# Nanobody mutations at the surface of a HicA family toxin

The target is a HicA family toxin from a type II toxin-antitoxin system of Actinomycetes.

Target sequence: MTRNQEILKKLRKAARSAGCSFEFSRSGGSHDIYDLDGVMIVIPRHREINELTTLSIYKAAESKLGKKWWR

Starting nanobody (VHH), numbered sequentially: EVQLVESGGGLVQAGGFLRLSCELRGSISEITINAWFRQAPGKEREFVAGMALGTIYSEFVKGRFTISRDNAKSTVYLQMSSLKPEDTAIYFCARIGVDVDLSDLEIDGYWGRGTQVTVSS

Backbone model:
């Protein structure tokens, strides 16, 4: 399990390092949507997120942050 | 009532191809992952592929299997290629909540009954 805030912290740090914007866009029912330089990133609002979901979020960001950027 | 219905399993020779389908009947209101798991006799159930925003594959199927989705048909697919005898198993599709602990012995979620894939040498 990974905390929602740790996922956001990693994305913000990596976006800064890559020179990408990472901005809140809108809320959904049980998730928030962020814009990573034109790529939509869906972050569930749950406090703890399972490892498959966490990895799926990180892989959605690979086009902007690079392959395996979260390692 | 929610039901997941797998189809497309069968007997195939090594090197062959199969496409598994998982149709959702009913609706699921919570955010979930689409996932495929498999279980061979005498082995623990293991993750094969998953999809939410991004796609995830286990290392033993990477490059050979592709997960995809057709939202109009409420169906998720597992396209399998370059099949090996080691891929022989019952394949299960699942919808798993994003906060469900995947290390548990019994993973909560919506599960299909499974479809047999047998790969002969």
């Amino acid at each position: 399990m990974t905390r929602n805030q740790e996922i956001l912290k990693k994305l913000r740090k990596a976006a800064r390092s890559a020179g990408c914007s990472f901005e809140f866009s809108r809320s959904g029912g049980s998730h928030d949507i962020y814009d990573l330089d034109g790529v939509m990133i869906v972050i569930p609002r749950h406090r703890e997120i399972n490892e498959l979901t966490t990895l799926s979020i990180y892989k959605a960001a690979e086009s902007k942050l690079g392959k395996k950027w979260w390692r | 009532e929610v039901q997941l219905v797998e189809s497309g399993g069968g007997l195939v020779q090594a090197g062959g191809f199969l496409r598994l389908s998982c149709e959702l009947r009913g609706s699921i209101s919570e955010i979930t992952i689409n996932a495929w798991f498999r279980q061979a006799p005498g082995k623990e159930r293991e993750f094969v592929a998953g999809m939410a925003l991004g796609t995830i594959y286990s290392e033993f199927v990477k490059g050979r299997f592709t997960i995809s989705r057709d939202n109009a048909k409420s169906t998720v697919y597992l396209q399998m290629s370059s099949l090996k005898p080691e891929d022989t198993a019952i394949y299960f599709c699942a919808r798993i909540g994003v906060d469900v602990d995947l290390s548990d012995l019994e993973i909560d979620g919506y599960w299909g009954r499974g479809t047999q894939v047998t790969v002969s040498s």

All structures and binding outcomes here are computed predictions, and none comes from an experiment.

## Ile56Leu

The nanobody mutation Ile56Leu, in CDR2, is predicted to be strongly deleterious. In the starting design, which serves as the template until a mutant improves on it, Ile56 rests against Leu52, Leu55 and Ser56 of a target helix. The mutant cannot be placed reliably on the target. Leucine is similarly hydrophobic but branches farther from the backbone, so shape probably matters here.

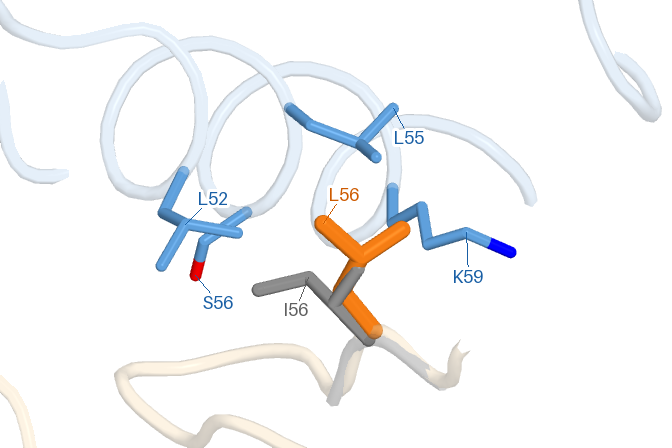
Ile56Leu overlaid on the template pose near target Leu52, Leu55 and Ser56, with the old side chain gray, the new one orange and target residues blue. Dashes in these pictures mark polar contacts in a single prediction; only those that persist from model to model count as bonds in the text.

## Asp101Pro

Asp101Pro, in CDR3, is predicted to be neutral and is not retained. Proline touches target Met1 as aspartate does, suggesting that this contact needs no charge. Nanobody Ala52 and Gly54 gain backbone hydrogen bonds to target Ser56 without evident benefit.

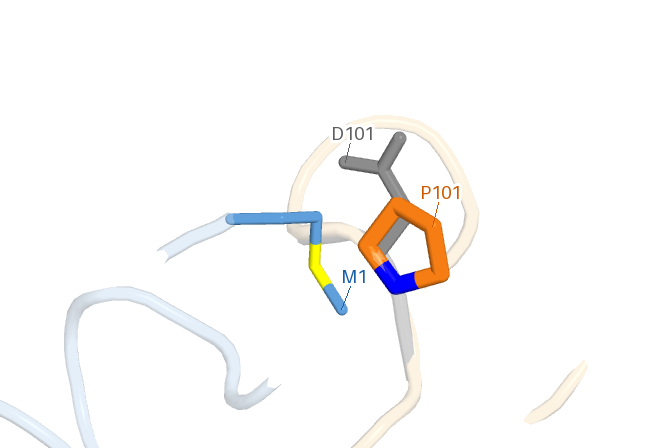
Asp101Pro beside target Met1.

## Asp99Ser and Asp101Tyr

Together, Asp99Ser and Asp101Tyr give a large predicted loss. The template's CDR3 aspartates contact target His46 and Met1, respectively, whereas the mutant has no dependable binding geometry. Neither mutation can be blamed individually.

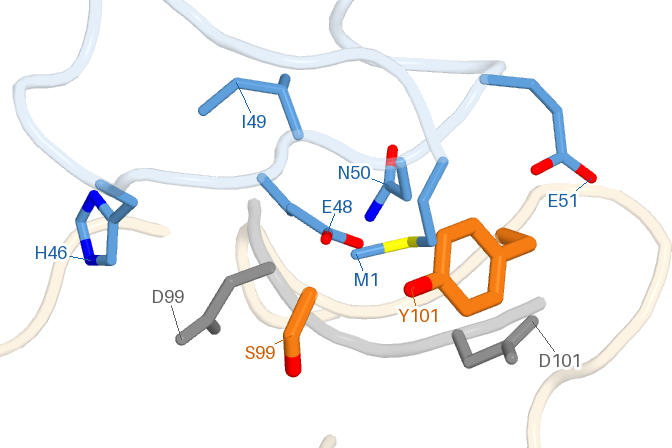
Asp99Ser and Asp101Tyr superimposed on the template near target Met1, His46 and Glu48.

## Val100Pro

The modelled interaction gets much weaker with Val100Pro. The backbone of Val100, in CDR3, hydrogen-bonds to Asn50 in a target loop. Proline lacks an amide hydrogen and restricts the backbone, so it may disrupt this bond, although the mutant's placement is too uncertain to tell.

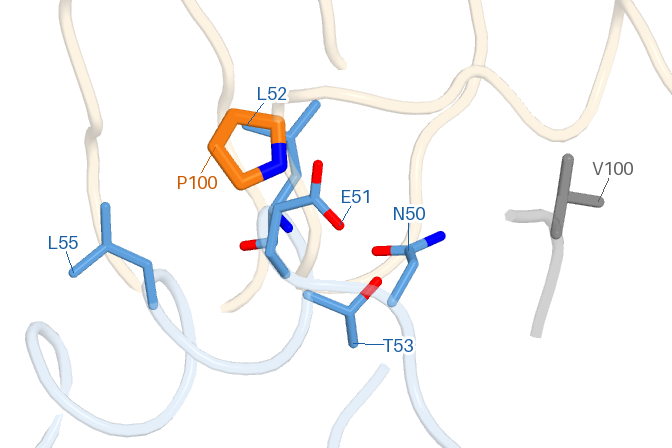
Val100Pro overlaid on the template near target Asn50, Glu51 and Leu52.

## Leu102Tyr

Leu102Tyr, also in CDR3, is strongly disfavored by the calculation. Leucine lies against target Asn50 and Leu52, and no credible complex emerges with tyrosine. A long, flat phenol may fit poorly in a space suited to a branched aliphatic group.

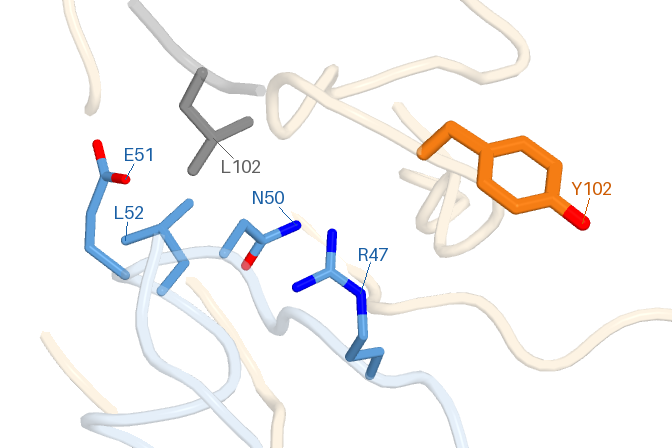
Leu102Tyr in the template pose beside target Asn50, Glu51 and Leu52.

## Leu102His

For Leu102His, the predicted effect is also strongly negative. No trustworthy contacts replace those of leucine with target Asn50 and Leu52. Histidine is smaller than tyrosine, which suggests that ring shape or polarity matters as well as bulk.

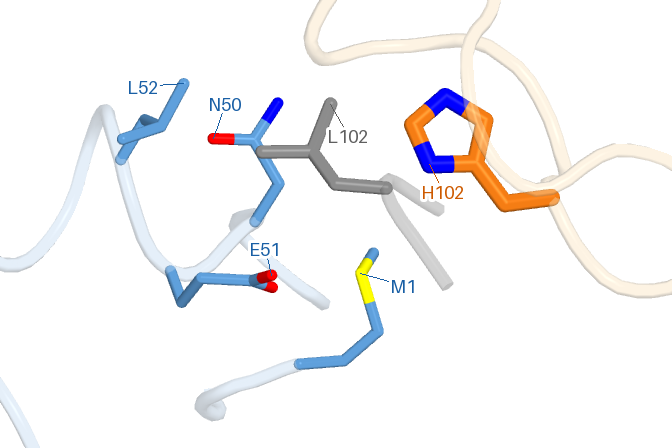
Leu102His superimposed on the template beside target Met1, Asn50 and Leu52.

## Gly54His and Asp99Thr

Combining Gly54His with Asp99Thr is predicted to be highly deleterious. In the template, the Gly54 backbone in CDR2 hydrogen-bonds to target Ser56, and Asp99 meets target His46. The mutant's position is unresolved. A side chain at 54 might crowd the target helix, but the two effects cannot be separated.

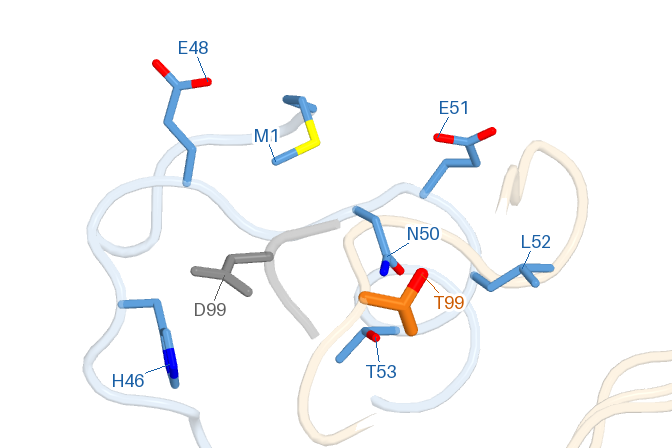
Asp99Thr overlaid on the template near target His46, Glu48 and Asn50.

## Ile33Thr and Ile56Leu

A large predicted loss follows Ile33Thr with Ile56Leu. Both isoleucines lean on the target helix, with Ile33 of CDR1 meeting its Leu52 and Thr53, and the mutant has no reliable orientation. Ile56Leu is already disfavored alone, so the cost of the more polar threonine is unknown.

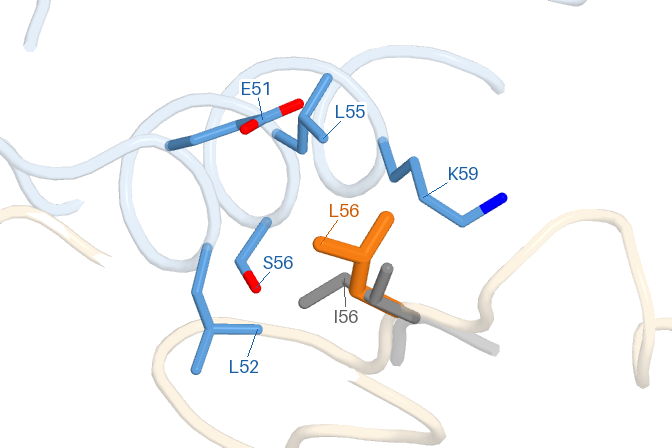
Ile56Leu near target Leu52, Leu55, Ser56 and Lys59.

## Gly54Ser and Ile96Tyr

The calculation strongly disfavors Gly54Ser with Ile96Tyr. Gly54 bonds to target Ser56, while Ile96 in CDR3 only grazes target Asn50. Both mutations add volume and could disturb their loops, but the mutant complex is too uncertain to show a cause.

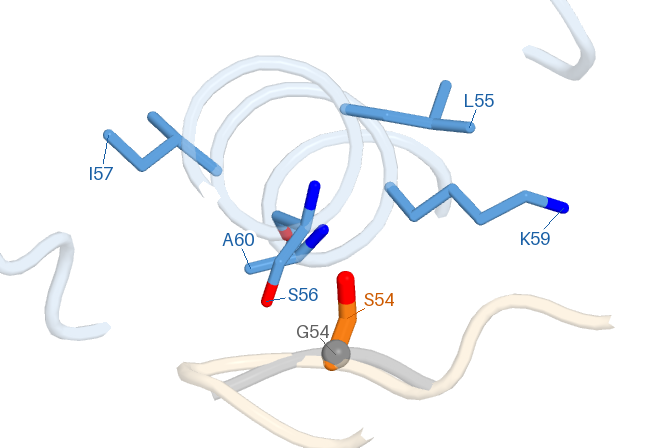
Gly54Ser in the template pose near target Ser56, Lys59 and Ala60.

## Ile96Tyr and Leu102Arg

With Ile96Tyr and Leu102Arg, the modelled interaction gets far weaker. Both original residues lie by target Asn50, and the mutant's contacts cannot be assigned. Placing a charge beside target Leu52 is a plausible liability, though the tyrosine may also contribute.

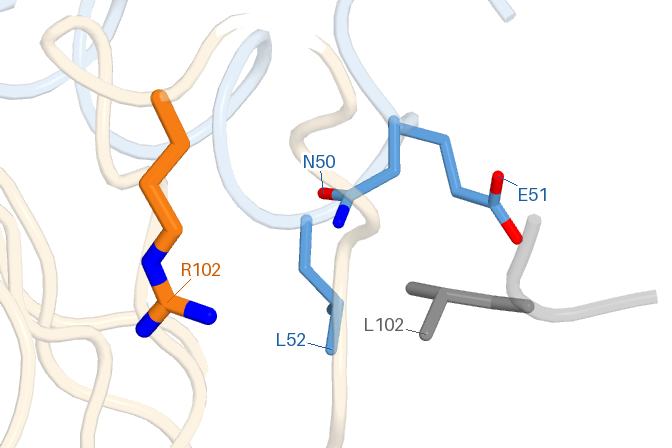
Leu102Arg overlaid on the template beside target Asn50, Glu51 and Leu52.

## Gly54Arg and Leu102Tyr

Gly54Arg paired with Leu102Tyr has a strongly negative predicted effect. The mutations alter residues facing target Ser56 and Leu52, respectively, and leave no well-defined complex. Leu102Tyr could account for the loss alone, so little is learned about arginine.

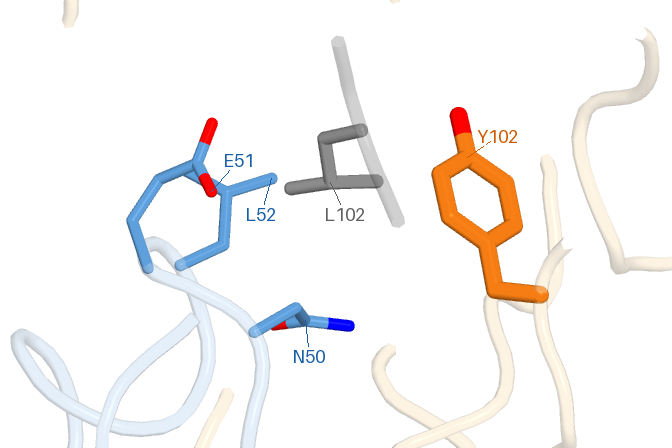
Leu102Tyr superimposed on the template near target Asn50, Glu51 and Leu52.

## Thr55Ser and Leu102Asn

The mutant carrying Thr55Ser and Leu102Asn shows a large predicted loss, and its placement is doubtful. Thr55 in CDR2 merely brushes target Lys59, whereas Leu102 makes a hydrophobic contact with target Leu52. Polar asparagine is therefore the likelier cause, but it is not tested alone.

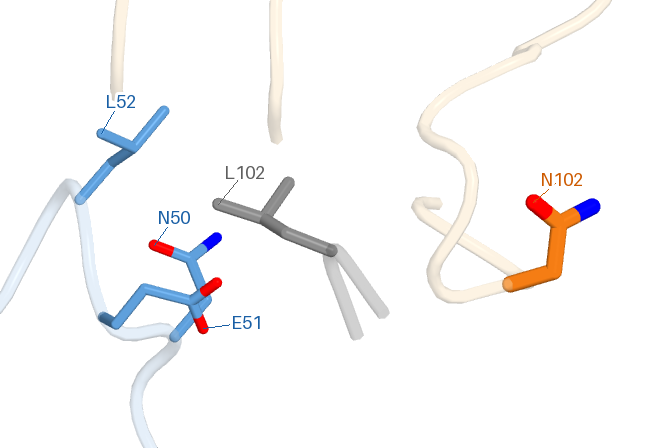
Leu102Asn in the template pose beside target Asn50, Glu51 and Leu52.

## Ile31Gln

Ile31Gln, in CDR1, is predicted to be strongly deleterious. The isoleucine only skims target Ser30, His31, Val42, Pro44 and His46, yet glutamine leaves no convincing binding mode. Such light contacts do not explain the size of the loss.

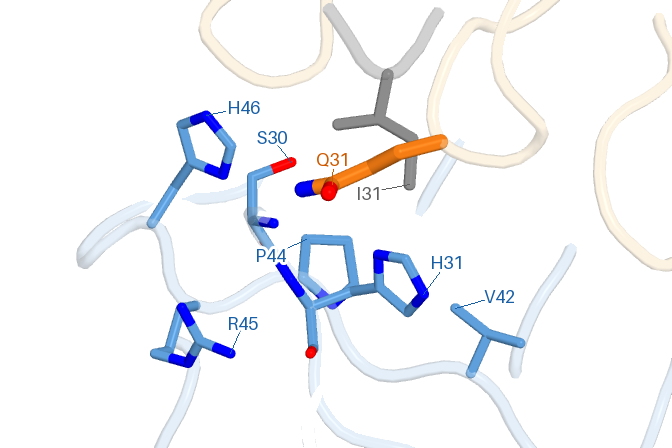
Ile31Gln overlaid on the template near target Ser30, His31, Pro44 and His46.

## Ile56Leu and Leu102Tyr

Ile56Leu and Leu102Tyr together are heavily disfavored by the calculation. Both original side chains touch target Leu52, and the double mutant, like each single one, cannot be positioned with confidence. The starting design remains the template.

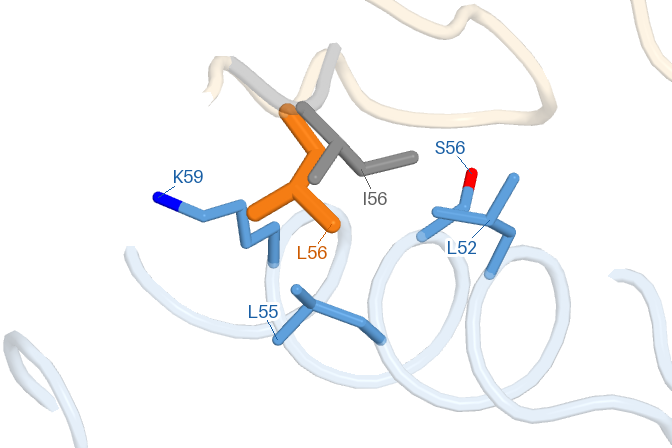
Ile56Leu superimposed on the template near target Leu52, Leu55 and Ser56.

## Gly97Pro

Gly97Pro, in CDR3, is predicted to be beneficial, and this mutant becomes the template. Proline preserves glycine's backbone hydrogen bond to target Asn50, while nanobody Ile31 gains contact with target Ser30. The ring may hold the loop in a shape suited to binding, reducing the flexibility lost on association.

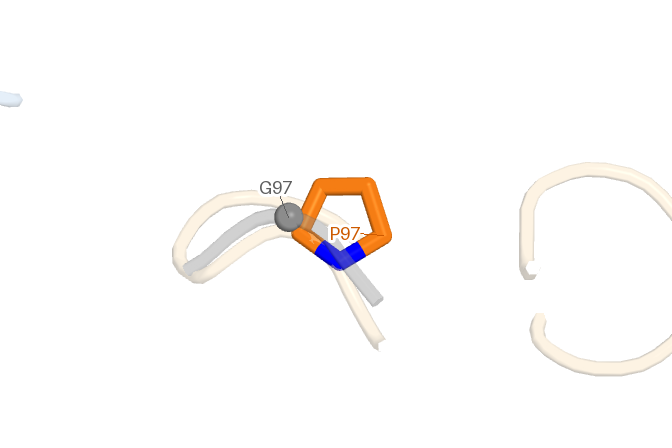
Gly97Pro, with no target residue close enough to be drawn.

## Ala52Phe

Ala52Phe, in CDR2, brings a large predicted gain and joins Pro97 in the template. Alanine offers just a backbone hydrogen bond to target Ser56. Phenylalanine keeps it and reaches target Val42, Pro44, Thr53 and Ile57. Burying this largely nonpolar patch between strand and helix probably explains the gain, even though nanobody Ile31 loses its contact with target Ser30.

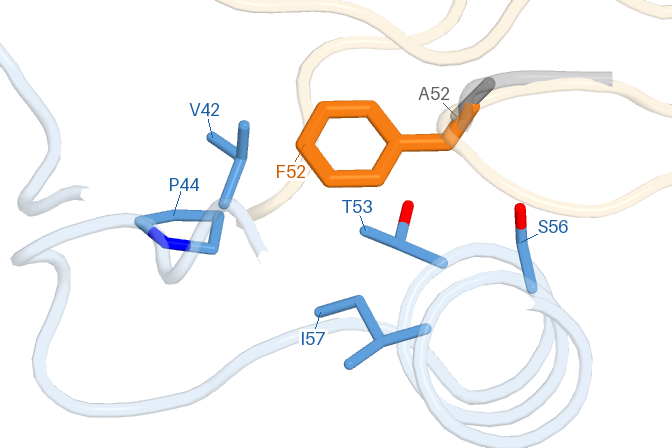
Ala52Phe among target Val42, Pro44, Thr53, Ser56 and Ile57.

## Leu53Gln and Asp101Pro

The modelled interaction gets stronger with Leu53Gln and Asp101Pro, and both enter the template. In CDR2, glutamine retains leucine's contacts with target Ile41, Val42 and Ala60 and its backbone bond to Ser56. It gives up target Ile57 but adds hydrogen bonds to the strand backbone at Met40 and Val42. Nearby, nanobody Ile56 trades contact with target Ser56 for Lys59.

Pro101 still touches target Met1. Its earlier neutrality points to the glutamine amide as the source of the gain, although that comparison uses a different template.

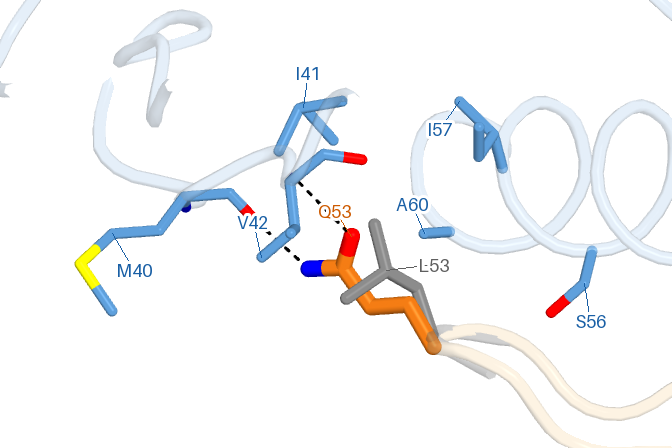
Leu53Gln beside target Met40, Ile41, Val42 and Ala60.

## Ile56Trp

Ile56Trp is strongly disfavored by the calculation and is discarded. Tryptophan keeps the contacts with target Leu52, Leu55 and Lys59 and adds Ser56, while nanobody Ile33 gains target Thr53. However, Gly54 loses its bond to the backbone of target Ser56, and Leu102 loses contact with target Asn50. The bulky indole seems to displace more useful interactions than it creates.

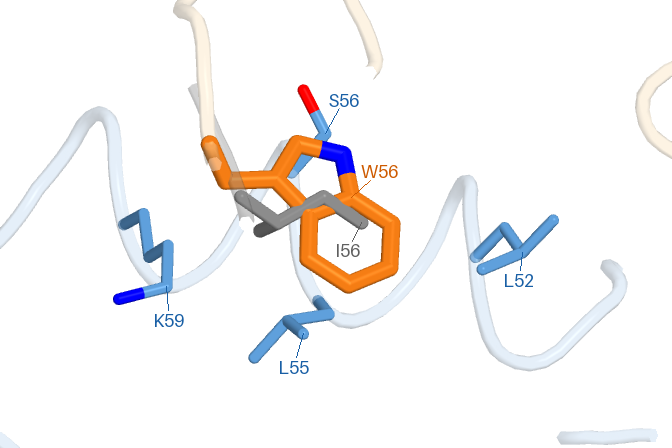
Ile56Trp against target Leu52, Leu55, Ser56 and Lys59.

## Asp99Asn and Pro101Ala

Asp99Asn with Pro101Ala is predicted to be neutral, leaving the template unchanged. The new residues still meet target His46 and Met1, respectively. Added contacts of nanobody Ile31 with target Pro44, and Val98 with target Ile49, bring no clear advantage. Neither the charge at 99 nor the ring at 101 appears essential.

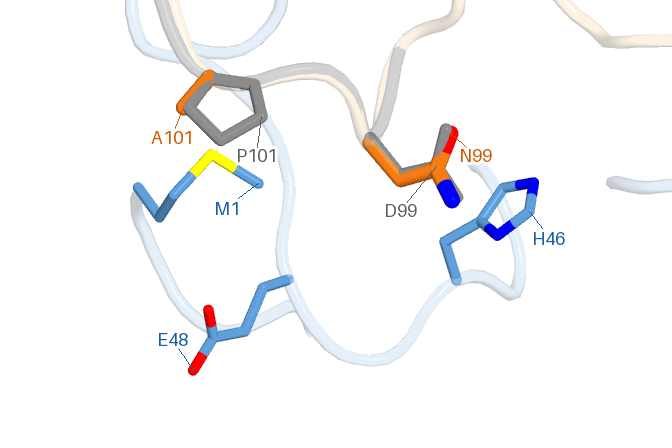
Asp99Asn and Pro101Ala near target Met1, His46 and Glu48.

## The final design

The best design carries Ala52Phe, Leu53Gln, Gly97Pro and Asp101Pro. It shows a large predicted gain over the start, and its interface is modelled with confidence.

Final sequence: EVQLVESGGGLVQAGGFLRLSCELRGSISEITINAWFRQAPGKEREFVAGMFQGTIYSEFVKGRFTISRDNAKSTVYLQMSSLKPEDTAIYFCARIPVDVPLSDLEIDGYWGRGTQVTVSS

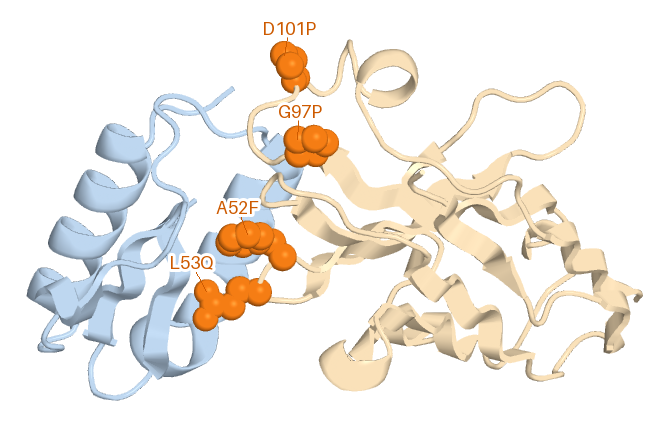
The final complex, with the target pale blue, the nanobody pale orange and side chains that differ from the start as orange spheres.

## What the target wants from a binder

The predictions favor a CDR2 that spans the target's strand and helix. An aromatic ring at binder position 52 covers the patch around target Val42 and Ile57, and glutamine at 53 appears to suit the adjoining strand backbone. Isoleucine is preferred at 56 over both leucine and tryptophan. Glycine is the cautious choice at 54, beside target Ser56, although its replacements are tested only in pairs.

In CDR3, the calculation favors preserving the backbone hydrogen bonds from positions 97, 98 and 100 to target Asn50. Proline is predicted to help at 97, make little difference at 101 and do harm at 100. Binder Leu102 joins Ile33, Ile56 and framework Phe47 in a hydrophobic cluster around target Leu52.

The predictions argue against aromatic or polar replacements at binder position 102, glutamine at 31, and extra bulk that gains contact at the expense of backbone hydrogen bonds.